# Nanobody substitutions at the interface with ribosomal protein uS10

The target is small ribosomal subunit protein uS10.

Target sequence: MSDNQRIRIRLKAFDHRLIDRSTREIVETARRTGAIIRGPILLPTKIERYTVLISPNIDKDARDQYEIRTHKRLVDISEPTDKTVDALMKLDLAAGVDVQIELLNKKSGA

Starting nanobody (VHH), numbered sequentially along the chain: DVQLQESGGGLVQAGGSLRLSCAASGSVDDFLVLGWWRQAPGKEREFVARILNNGRIGLADSVKGRFTISIDSAENTLALQMNRLKPEDTAVYYCFALDGSKYWGQGTQVTVSS

Computed backbone of the complex, before any changes:
């Protein structure tokens, strides 16, 4: 199959409501162009925990631990059209969502 | 990390022509999209023209018939030929690439006087 290309979209954000809204917008946008959507897939949330001791004592309050949650989503687009790429290129997503759009199954050079 | 640098902007009278060029640090053959956007003062950035990885060209309706977009693989540059310029074409023109992320150049000023 000569044009068996796929587009993979990876989203990351600290705000789960924001990433879900952005993911929904991407899916709807791509679907309107006639592309076949696979996902969204909710990837495992990355949790980073930090412990800070400001005063050495036995009373360890809420100040002992911080965590940062990074939410991740994956959307695969099969059979993207030129309109699909145009829509993704023009799509403005909310600040705070990191979006990576990559073409899979590119023809390799030599 | 794609770096993009525009050149060729300037002042031109209405009806004149300009050719913009964009040098890319990555190969111009390996992008998903290469293109041009523009932003007039006090307005939102708007799409001008693009070339897809499959070679197909798309132009905004406001510039069809007047602007031509092309790639020079030997020079590794993206070009925008702008003919029959109008004062409404006055803007900062940005080179744009989509290759994983969206990348923007610094912009080049185009001013069309009446």
């Amino acid at each position: 199959m000569s044009d068996n290309q796929r587009i993979r979209i990876r989203l990351k954000a600290f705000d789960h409501r924001l990433i879900d809204r952005s993911t929904r917008e991407i899916v709807e946008t791509a679907r309107r162009t006639g592309a076949i959507i696979r996902g969204p897939i909710l990837l495992p949330t990355k949790i980073e925990r930090y412990t800070v001791l400001i005063s050495p004592n036995i009373d360890k309050d809420a100040r002992d631990q911080y965590e940062i949650r990074t939410h991740k989503r994956l959307v695969d687009i099969s059979e993207p059209t030129d309109k699909t790429v145009d829509a993704l290129m023009k799509l403005d997503l909310a600040a705070g969502v990191d979006v990576q759009i990559e073409l899979l199954n590119k023809k390799s050079g030599a | 990390d794609v770096q993009l640098q525009e050149s060729g902007g300037g002042l031109v009278q209405a009806g004149g022509s300009l050719r913009l060029s964009c040098a890319a640090s990555g190969s111009v053959d390996d992008f998903l999209v290469l293109g041009w956007w523009r932003q007039a003062p006090g307005k939102e950035r708007e799409f001008v023209a693009r070339i897809l990885n499959n070679g197909r060209i798309g132009l905004a309706d406001s510039v069809k018939g007047r602007f031509t977009i092309s790639i020079d693989s030997a020079e590794n540059t993206l070009a925008l030929q702008m003919n029959r310029l109008k004062p409404e074409d006055t803007a900062v023109y940005y080179c744009f690439a989509l290759d994983g992320s969206k990348y923007w150049g610094q912009g080049t000023q185009v001013t069309v006087s009446s």

All structures and effects described here come from computational prediction, and none has been confirmed by experiment.

## The binder loops and the target helix

L32W+L52H+N54F+K102Y is a probable large impairment of binding, and the candidate has no reliable modelled pose. In the parent sequence, CDR1 Leu32 and CDR2 Leu52 rest against target Val85, Asn54 hydrogen-bonds to target Asp82, and CDR3 Lys102 bonds to the backbone of target Met89 and Leu91. The aromatic rings may crowd these sites while removing useful polar groups.

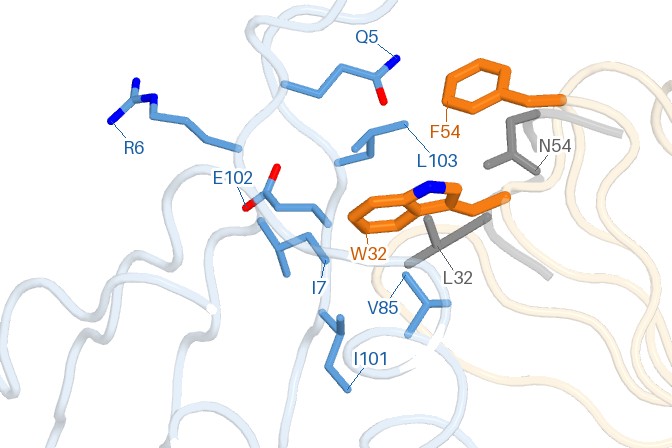
L32W and N54F laid onto the parent pose near target Val85, Ile101 and Leu103, with old side chains gray, new ones orange and target residues blue. Each close-up shows one of several predicted models, with close polar atoms joined by dashes; a bond that most other predictions lack is treated as absent in the text.

Carrying R50Q+R56T+D99Y, the binder is predicted to interact far more weakly than the parent sequence, with no dependable pose. CDR2 Arg50 and Arg56 form salt bridges with target Asp86 and Asp82, respectively, whereas CDR3 Asp99 only grazes the target. Leaving this acidic helix face without either positive partner is a plausible cause.

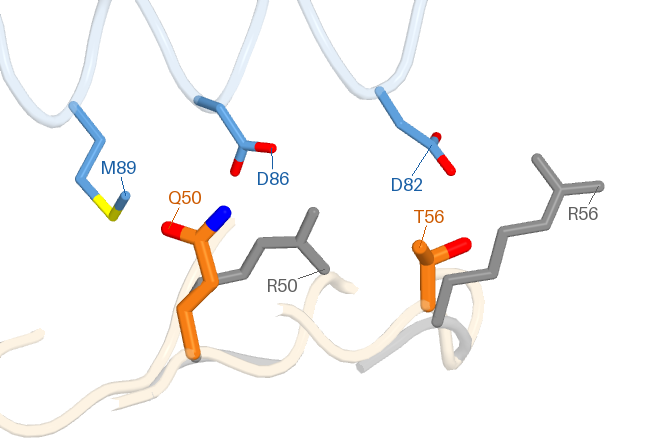
R50Q and R56T laid onto the parent pose beside target Asp82, Asp86 and Met89.

In mutant L32I+L52I+F96I+L98F, predicted binding is roughly preserved. Binder Ile52 and Ile96 keep their predecessors' partners, Ile32 trades target Leu103 for Ile101, and CDR3 Phe98 adds target Leu88 and Met89. Binder Trp37, Phe47 and Arg50 lose some packing, so these hydrophobic swaps seem only to redistribute contact. The parent sequence is retained.

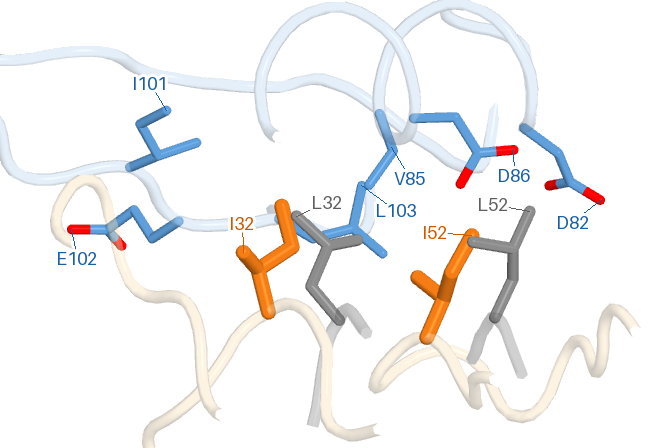
L32I and L52I near target Asp82, Val85, Ile101 and Leu103.

For R50Y+N54T+R56S+G100A, the prediction is a large impairment, without a credible pose. The candidate replaces the CDR2 side chains that bond to target Asp82 and Asp86. It also adds a methyl group at CDR3 Gly100, whose backbone pairs with target Ile101 and may have little room to spare.

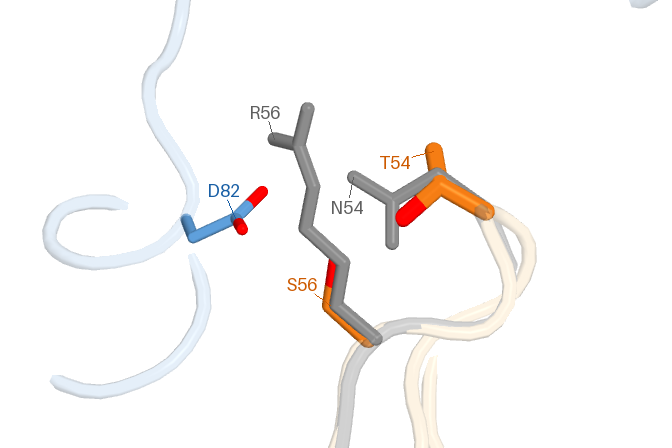
N54T and R56S laid onto the parent pose beside target Asp82.

With V33I+K102R, the modelled interaction is much weaker than that of the parent sequence, and no pose is well supported. CDR1 Val33 only brushes target Val85 and Met89, and arginine could in principle supply the backbone hydrogen bonds of binder Lys102. The contacts do not explain so large a loss.

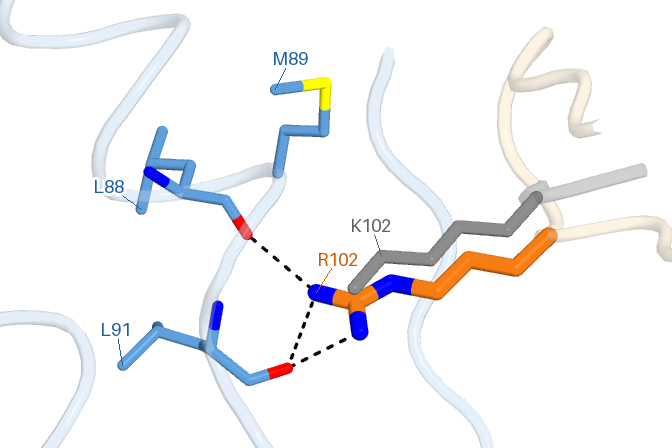
K102R beside target Leu88, Met89 and Leu91.

Mutant R50D+N53F+R56D+G100A has sharply diminished predicted binding and cannot be placed with confidence. Aspartates replace the arginines facing target Asp82 and Asp86, probably turning attraction into repulsion. Added bulk at binder Asn53, near target Leu103, and at Gly100 may also contribute.

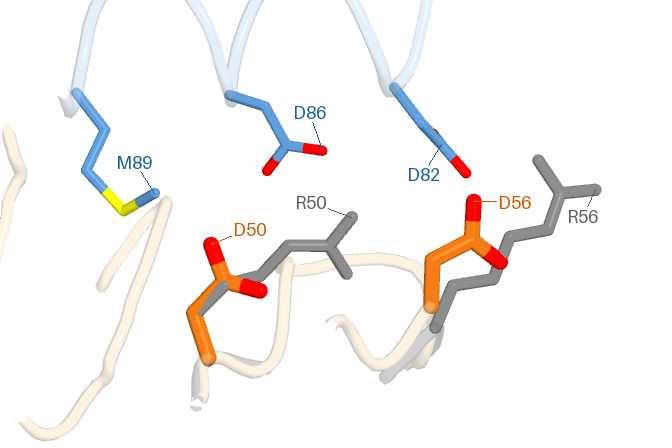
R50D and R56D laid onto the parent pose facing target Asp82, Asp86 and Met89.

## CDR1, CDR3 and the target strand

L32D+V33I+D99R+K102R is a probable improvement in binding. Binder Asp32 still lies against target Leu103 and now hydrogen-bonds to its backbone, as does binder Asn53. Ile33 packs against target Met89 and Leu103, Arg102 keeps the bonds to the Met89 and Leu91 backbone, and Arg99 has no stable partner. Binder Arg50 gains a salt bridge to target Asp82, which Leu52 and Asn54 leave.

Because V33I+K102R alone fares poorly, the gain requires L32D, D99R or both. Polar anchoring to the strand backbone is a reasonable explanation. This candidate becomes the parent sequence.

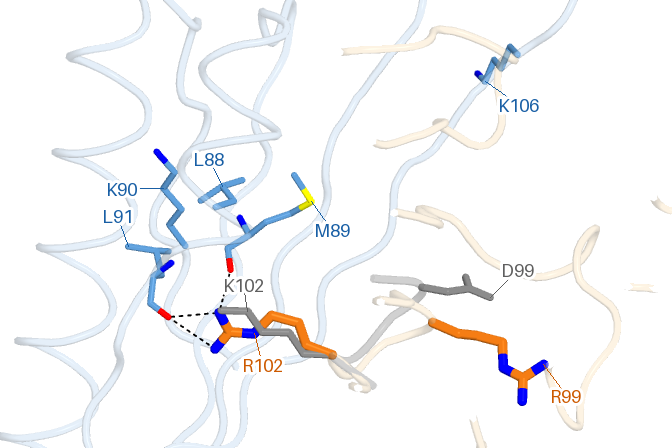
K102R and D99R with target Leu88, Met89, Leu91 and Lys106.

Carrying L52W+N53S+F96D+S101Q, the binder is expected to engage far more weakly than the parent sequence, and its placement is uncertain. Tryptophan may overfill the space Leu52 occupies between target Val85 and Leu103, and serine may be too short for Asn53's bonds to target Leu103 and Asn105. Asp96 puts a charge beside hydrophobic target Met89, while Gln101 lengthens the side chain that bonds to target Gln100.

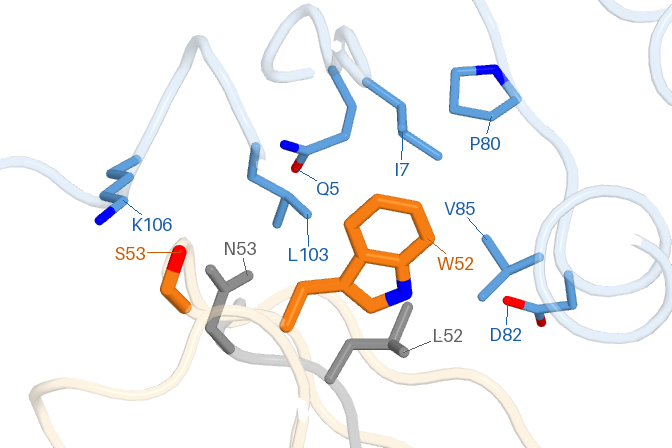
L52W and N53S near target Asp82, Val85 and Leu103.

In mutant D32I+N54D+L98F+R102K, predicted binding is greatly diminished, with no trustworthy pose. Ile32 cannot make a side-chain hydrogen bond to the target Leu103 backbone, and Asp54 adds a charge at the periphery. Binder Ile32, Phe98 and Lys102 all occur in earlier well-placed models, so their effects likely depend on the surrounding sequence.

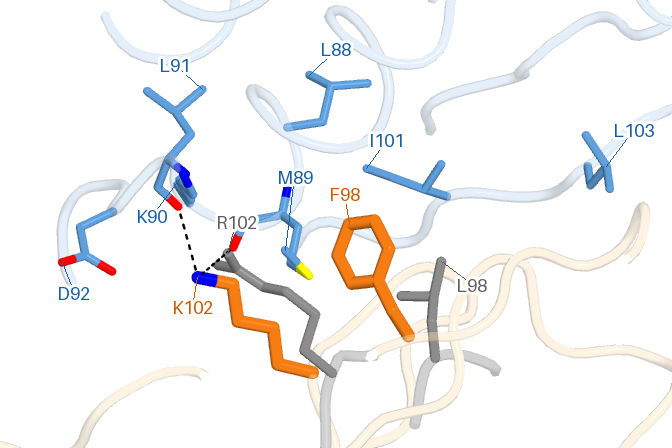
R102K and L98F near target Leu88, Met89, Leu91 and Ile101.

D32N+I33A+R56F+S101D probably impairs binding severely, and no convincing pose emerges. The candidate neutralizes binder Asp32, trims Ile33 where it meets target Met89 and Leu103, and removes Arg56's salt bridge to target Asp82. It also places Asp101 near an already acidic target strand. These contributions cannot be separated.

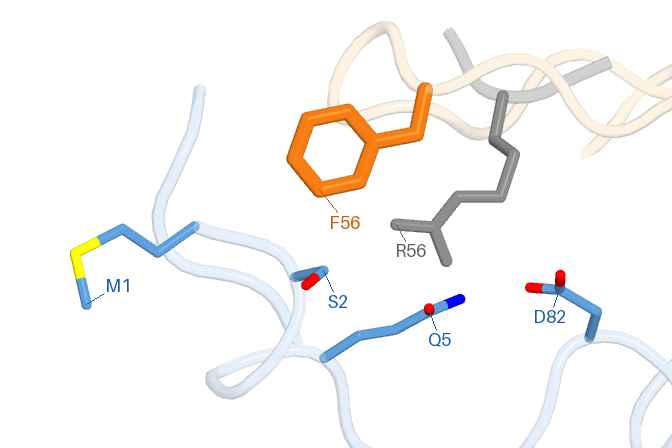
R56F near target Met1, Ser2, Gln5 and Asp82.

With D29E+S101N, the predicted interaction about matches that of the parent sequence, which is retained. CDR1 position 29 has no lasting target contact with either acid. Binder Asn101 takes over the serine's hydrogen bond to target Gln100, suggesting that either small, neutral polar residue serves. A new bond from binder Asn54 to target Gln5 brings no evident benefit.

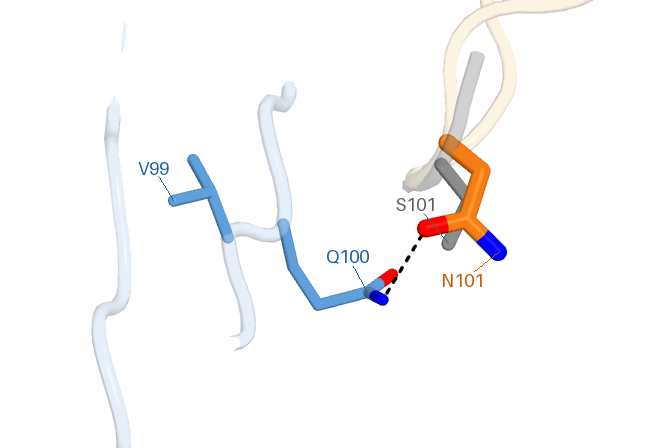
S101N beside target Val99 and Gln100.

## The CDR2 flank and the base of CDR3

Mutant R56G+G58A+S101N shows enhanced predicted binding and becomes the parent sequence. Binder Gly56 gives up the salt bridge to target Asp82, Ala58 just reaches that residue, and Asn101 keeps the bond to target Gln100. In the framework, Trp37 gains a hydrogen bond to target Asp86, and the Arg45 backbone gains one to target Lys90. Binder Leu98 picks up target Met89 as Ile33 and Phe47 release it.

S101N makes little difference in the preceding candidate, so the CDR2 pair more likely accounts for the gain, perhaps by letting the framework settle against the helix. Arg56 appears dispensable here, where Arg50 also serves target Asp82.

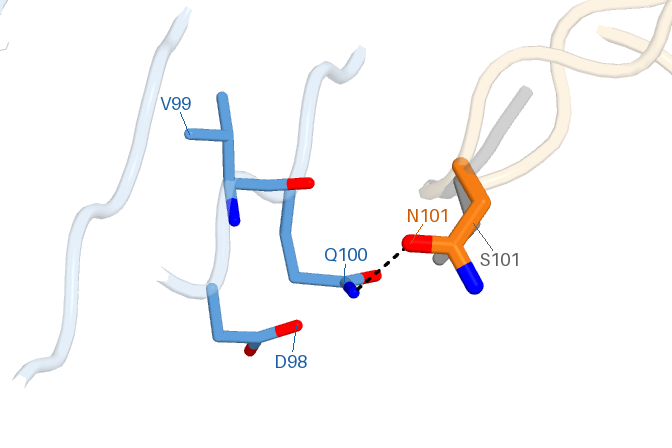
S101N beside target Asp98, Val99 and Gln100.

For D32S+N54G+F96Y+G100L, a large impairment is predicted, and the pose is unresolved. Ser32 may not reproduce the aspartate's bond to target Leu103, and Leu100 could obstruct backbone pairing with target Ile101. Tyr96 adds a hydroxyl near target Met89, while Gly54 removes only a glancing contact.

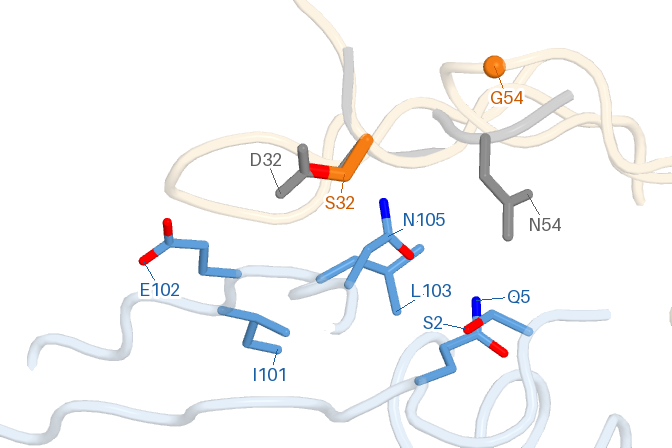
D32S and N54G laid onto the parent pose near target Gln5, Leu103 and Asn105.

Carrying I57T+F96S, the binder forms a stronger modelled interaction than the parent sequence, and both substitutions are carried forward. CDR2 position 57 makes no steady contact before or after. At the base of CDR3, Ser96 only skims target Met89, against which the phenylalanine packs. Framework Trp104 gains a hydrogen bond to the Met89 backbone as Arg102 loses one, and binder Ile33 gains packing with target Val85. Removing the ring may let the helix sit closer, although I57T could also contribute.

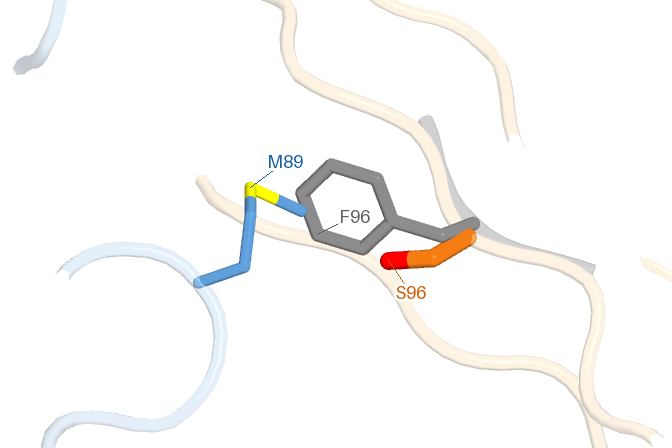
F96S beside target Met89.

In mutant N54Q+A58Y+A97W, predicted binding falls steeply and no pose is secure. Binder Asn54 lies at the edge of the interface near target Ser2 and Gln5, while Ala58 and Ala97 lightly touch target Asp82 and Met89, respectively. Light contact need not mean free space, and the large rings may not fit.

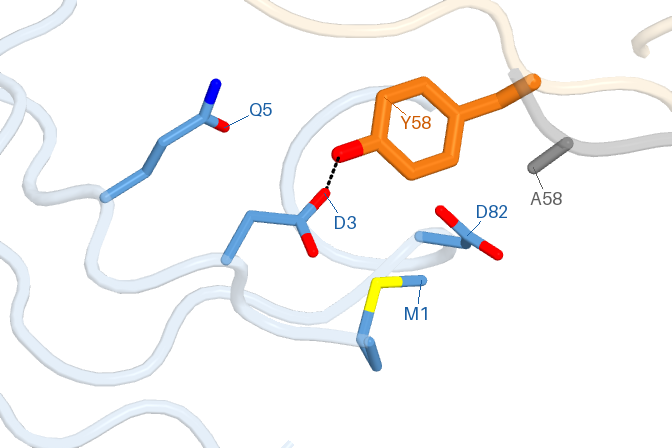
A58Y near target Met1, Asp3, Gln5 and Asp82.

## CDR3 and the end of the target helix

D32N+L52P+N101E+R102W is a probable major impairment, with no reliable model of the complex. Binder Arg102 bonds to the backbone of target Leu88 and Leu91 and packs against Met89 and Ile101, a dual role that rigid, neutral tryptophan is unlikely to fill. Pro52 may distort CDR2 where leucine meets target Met1 and Leu103. Asn32 and Glu101 also alter the charge along the target strand.

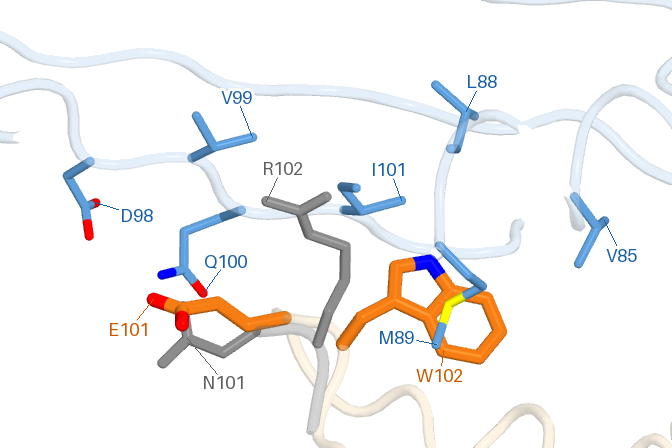
R102W and N101E laid onto the parent pose near target Leu88, Met89, Asp98 and Gln100.

With L98M+N101S+R102Y, the expected interaction is far weaker than that of the parent sequence, and the pose is again undetermined. Binder Met98 remains hydrophobic beside target Met89 and Ile101, and Ser101 bonds to target Gln100 in earlier designs. Tyr102 is therefore the likeliest cause, since it lacks a cationic tip for the backbone carbonyls at the helix end.

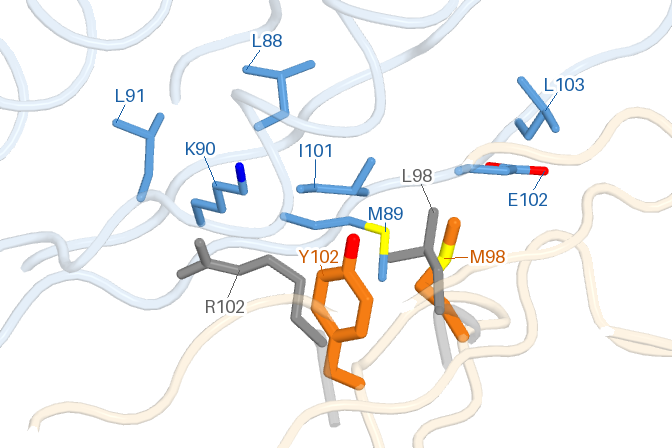
R102Y and L98M near target Leu88, Met89, Leu91 and Ile101.

Mutant L52I+A58N+L98I+R102K has diminished predicted binding, though it keeps a defined pose. Binder Ile98 and Lys102 retain their predecessors' partners, Lys102 adds a bond to the target Met89 backbone, and Asn58 bonds to target Asp82. However, Ile52 loses target Met1, and framework Trp37 and Trp104 lose their hydrogen bonds to target Asp86 and Met89. These losses may outweigh the gains, and the parent sequence stands.

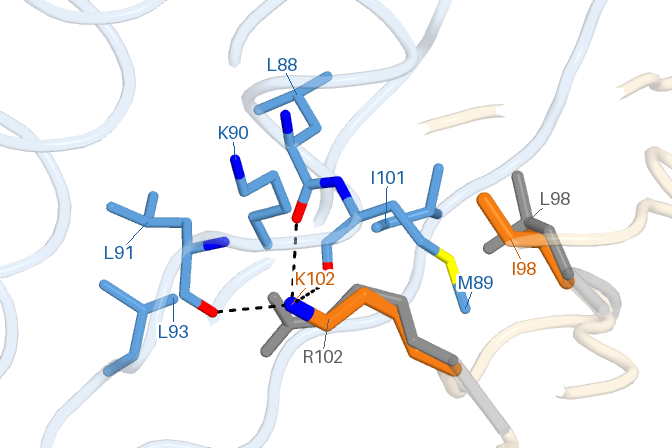
R102K and L98I near target Leu88, Met89, Leu91 and Ile101.

## What the target wants from a binder

The best design carries L32D+V33I+R56G+I57T+G58A+F96S+D99R+S101N+K102R. It is predicted to bind far better than the starting nanobody, with a confidently modelled interface.

Final sequence: DVQLQESGGGLVQAGGSLRLSCAASGSVDDFDILGWWRQAPGKEREFVARILNNGGTALADSVKGRFTISIDSAENTLALQMNRLKPEDTAVYYCSALRGNRYWGQGTQVTVSS

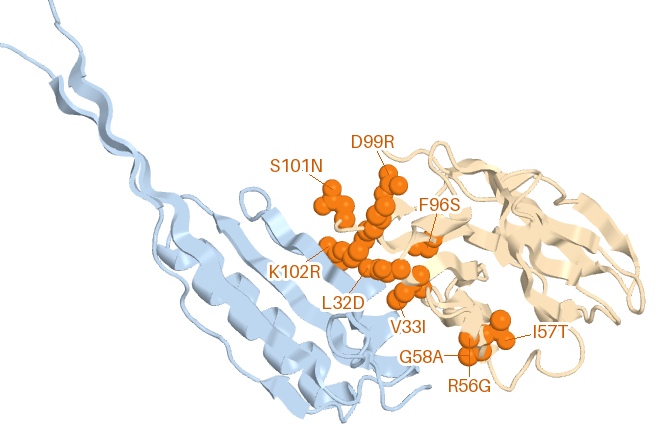
The final complex, with the target pale blue, the binder pale orange and the side chains that differ from the start as orange spheres.

Along the target strand from Gln100 to Leu103, the predictions favor hydrogen bonding. Binder Asp32 and Asn53 engage the Leu103 backbone, Gly100 pairs with Ile101, and a small neutral residue at 101, asparagine or serine, meets Gln100.

On the target helix, they favor a positive charge at binder position 50 for Asp82 and a long cationic side chain at 102 for the backbone of Leu88 and Leu91. Arginine fills both roles in the best design. Framework Trp37, Phe47, Trp104 and the Arg45 backbone complete the contact with target Asp86, Met89 and Lys90. Medium-sized aliphatic residues at binder positions 33, 52 and 98 cover target Val85, Leu103, Met89 and Ile101, and small residues suit binder positions 56, 58 and 96.

The predictions disfavor replacing both CDR2 arginines, placing aromatics at binder positions 52 or 102, enlarging Gly100, introducing an acid at 101 and replacing Asp32 once it is present. Every candidate combines substitutions, so these preferences are inferences about residues in context.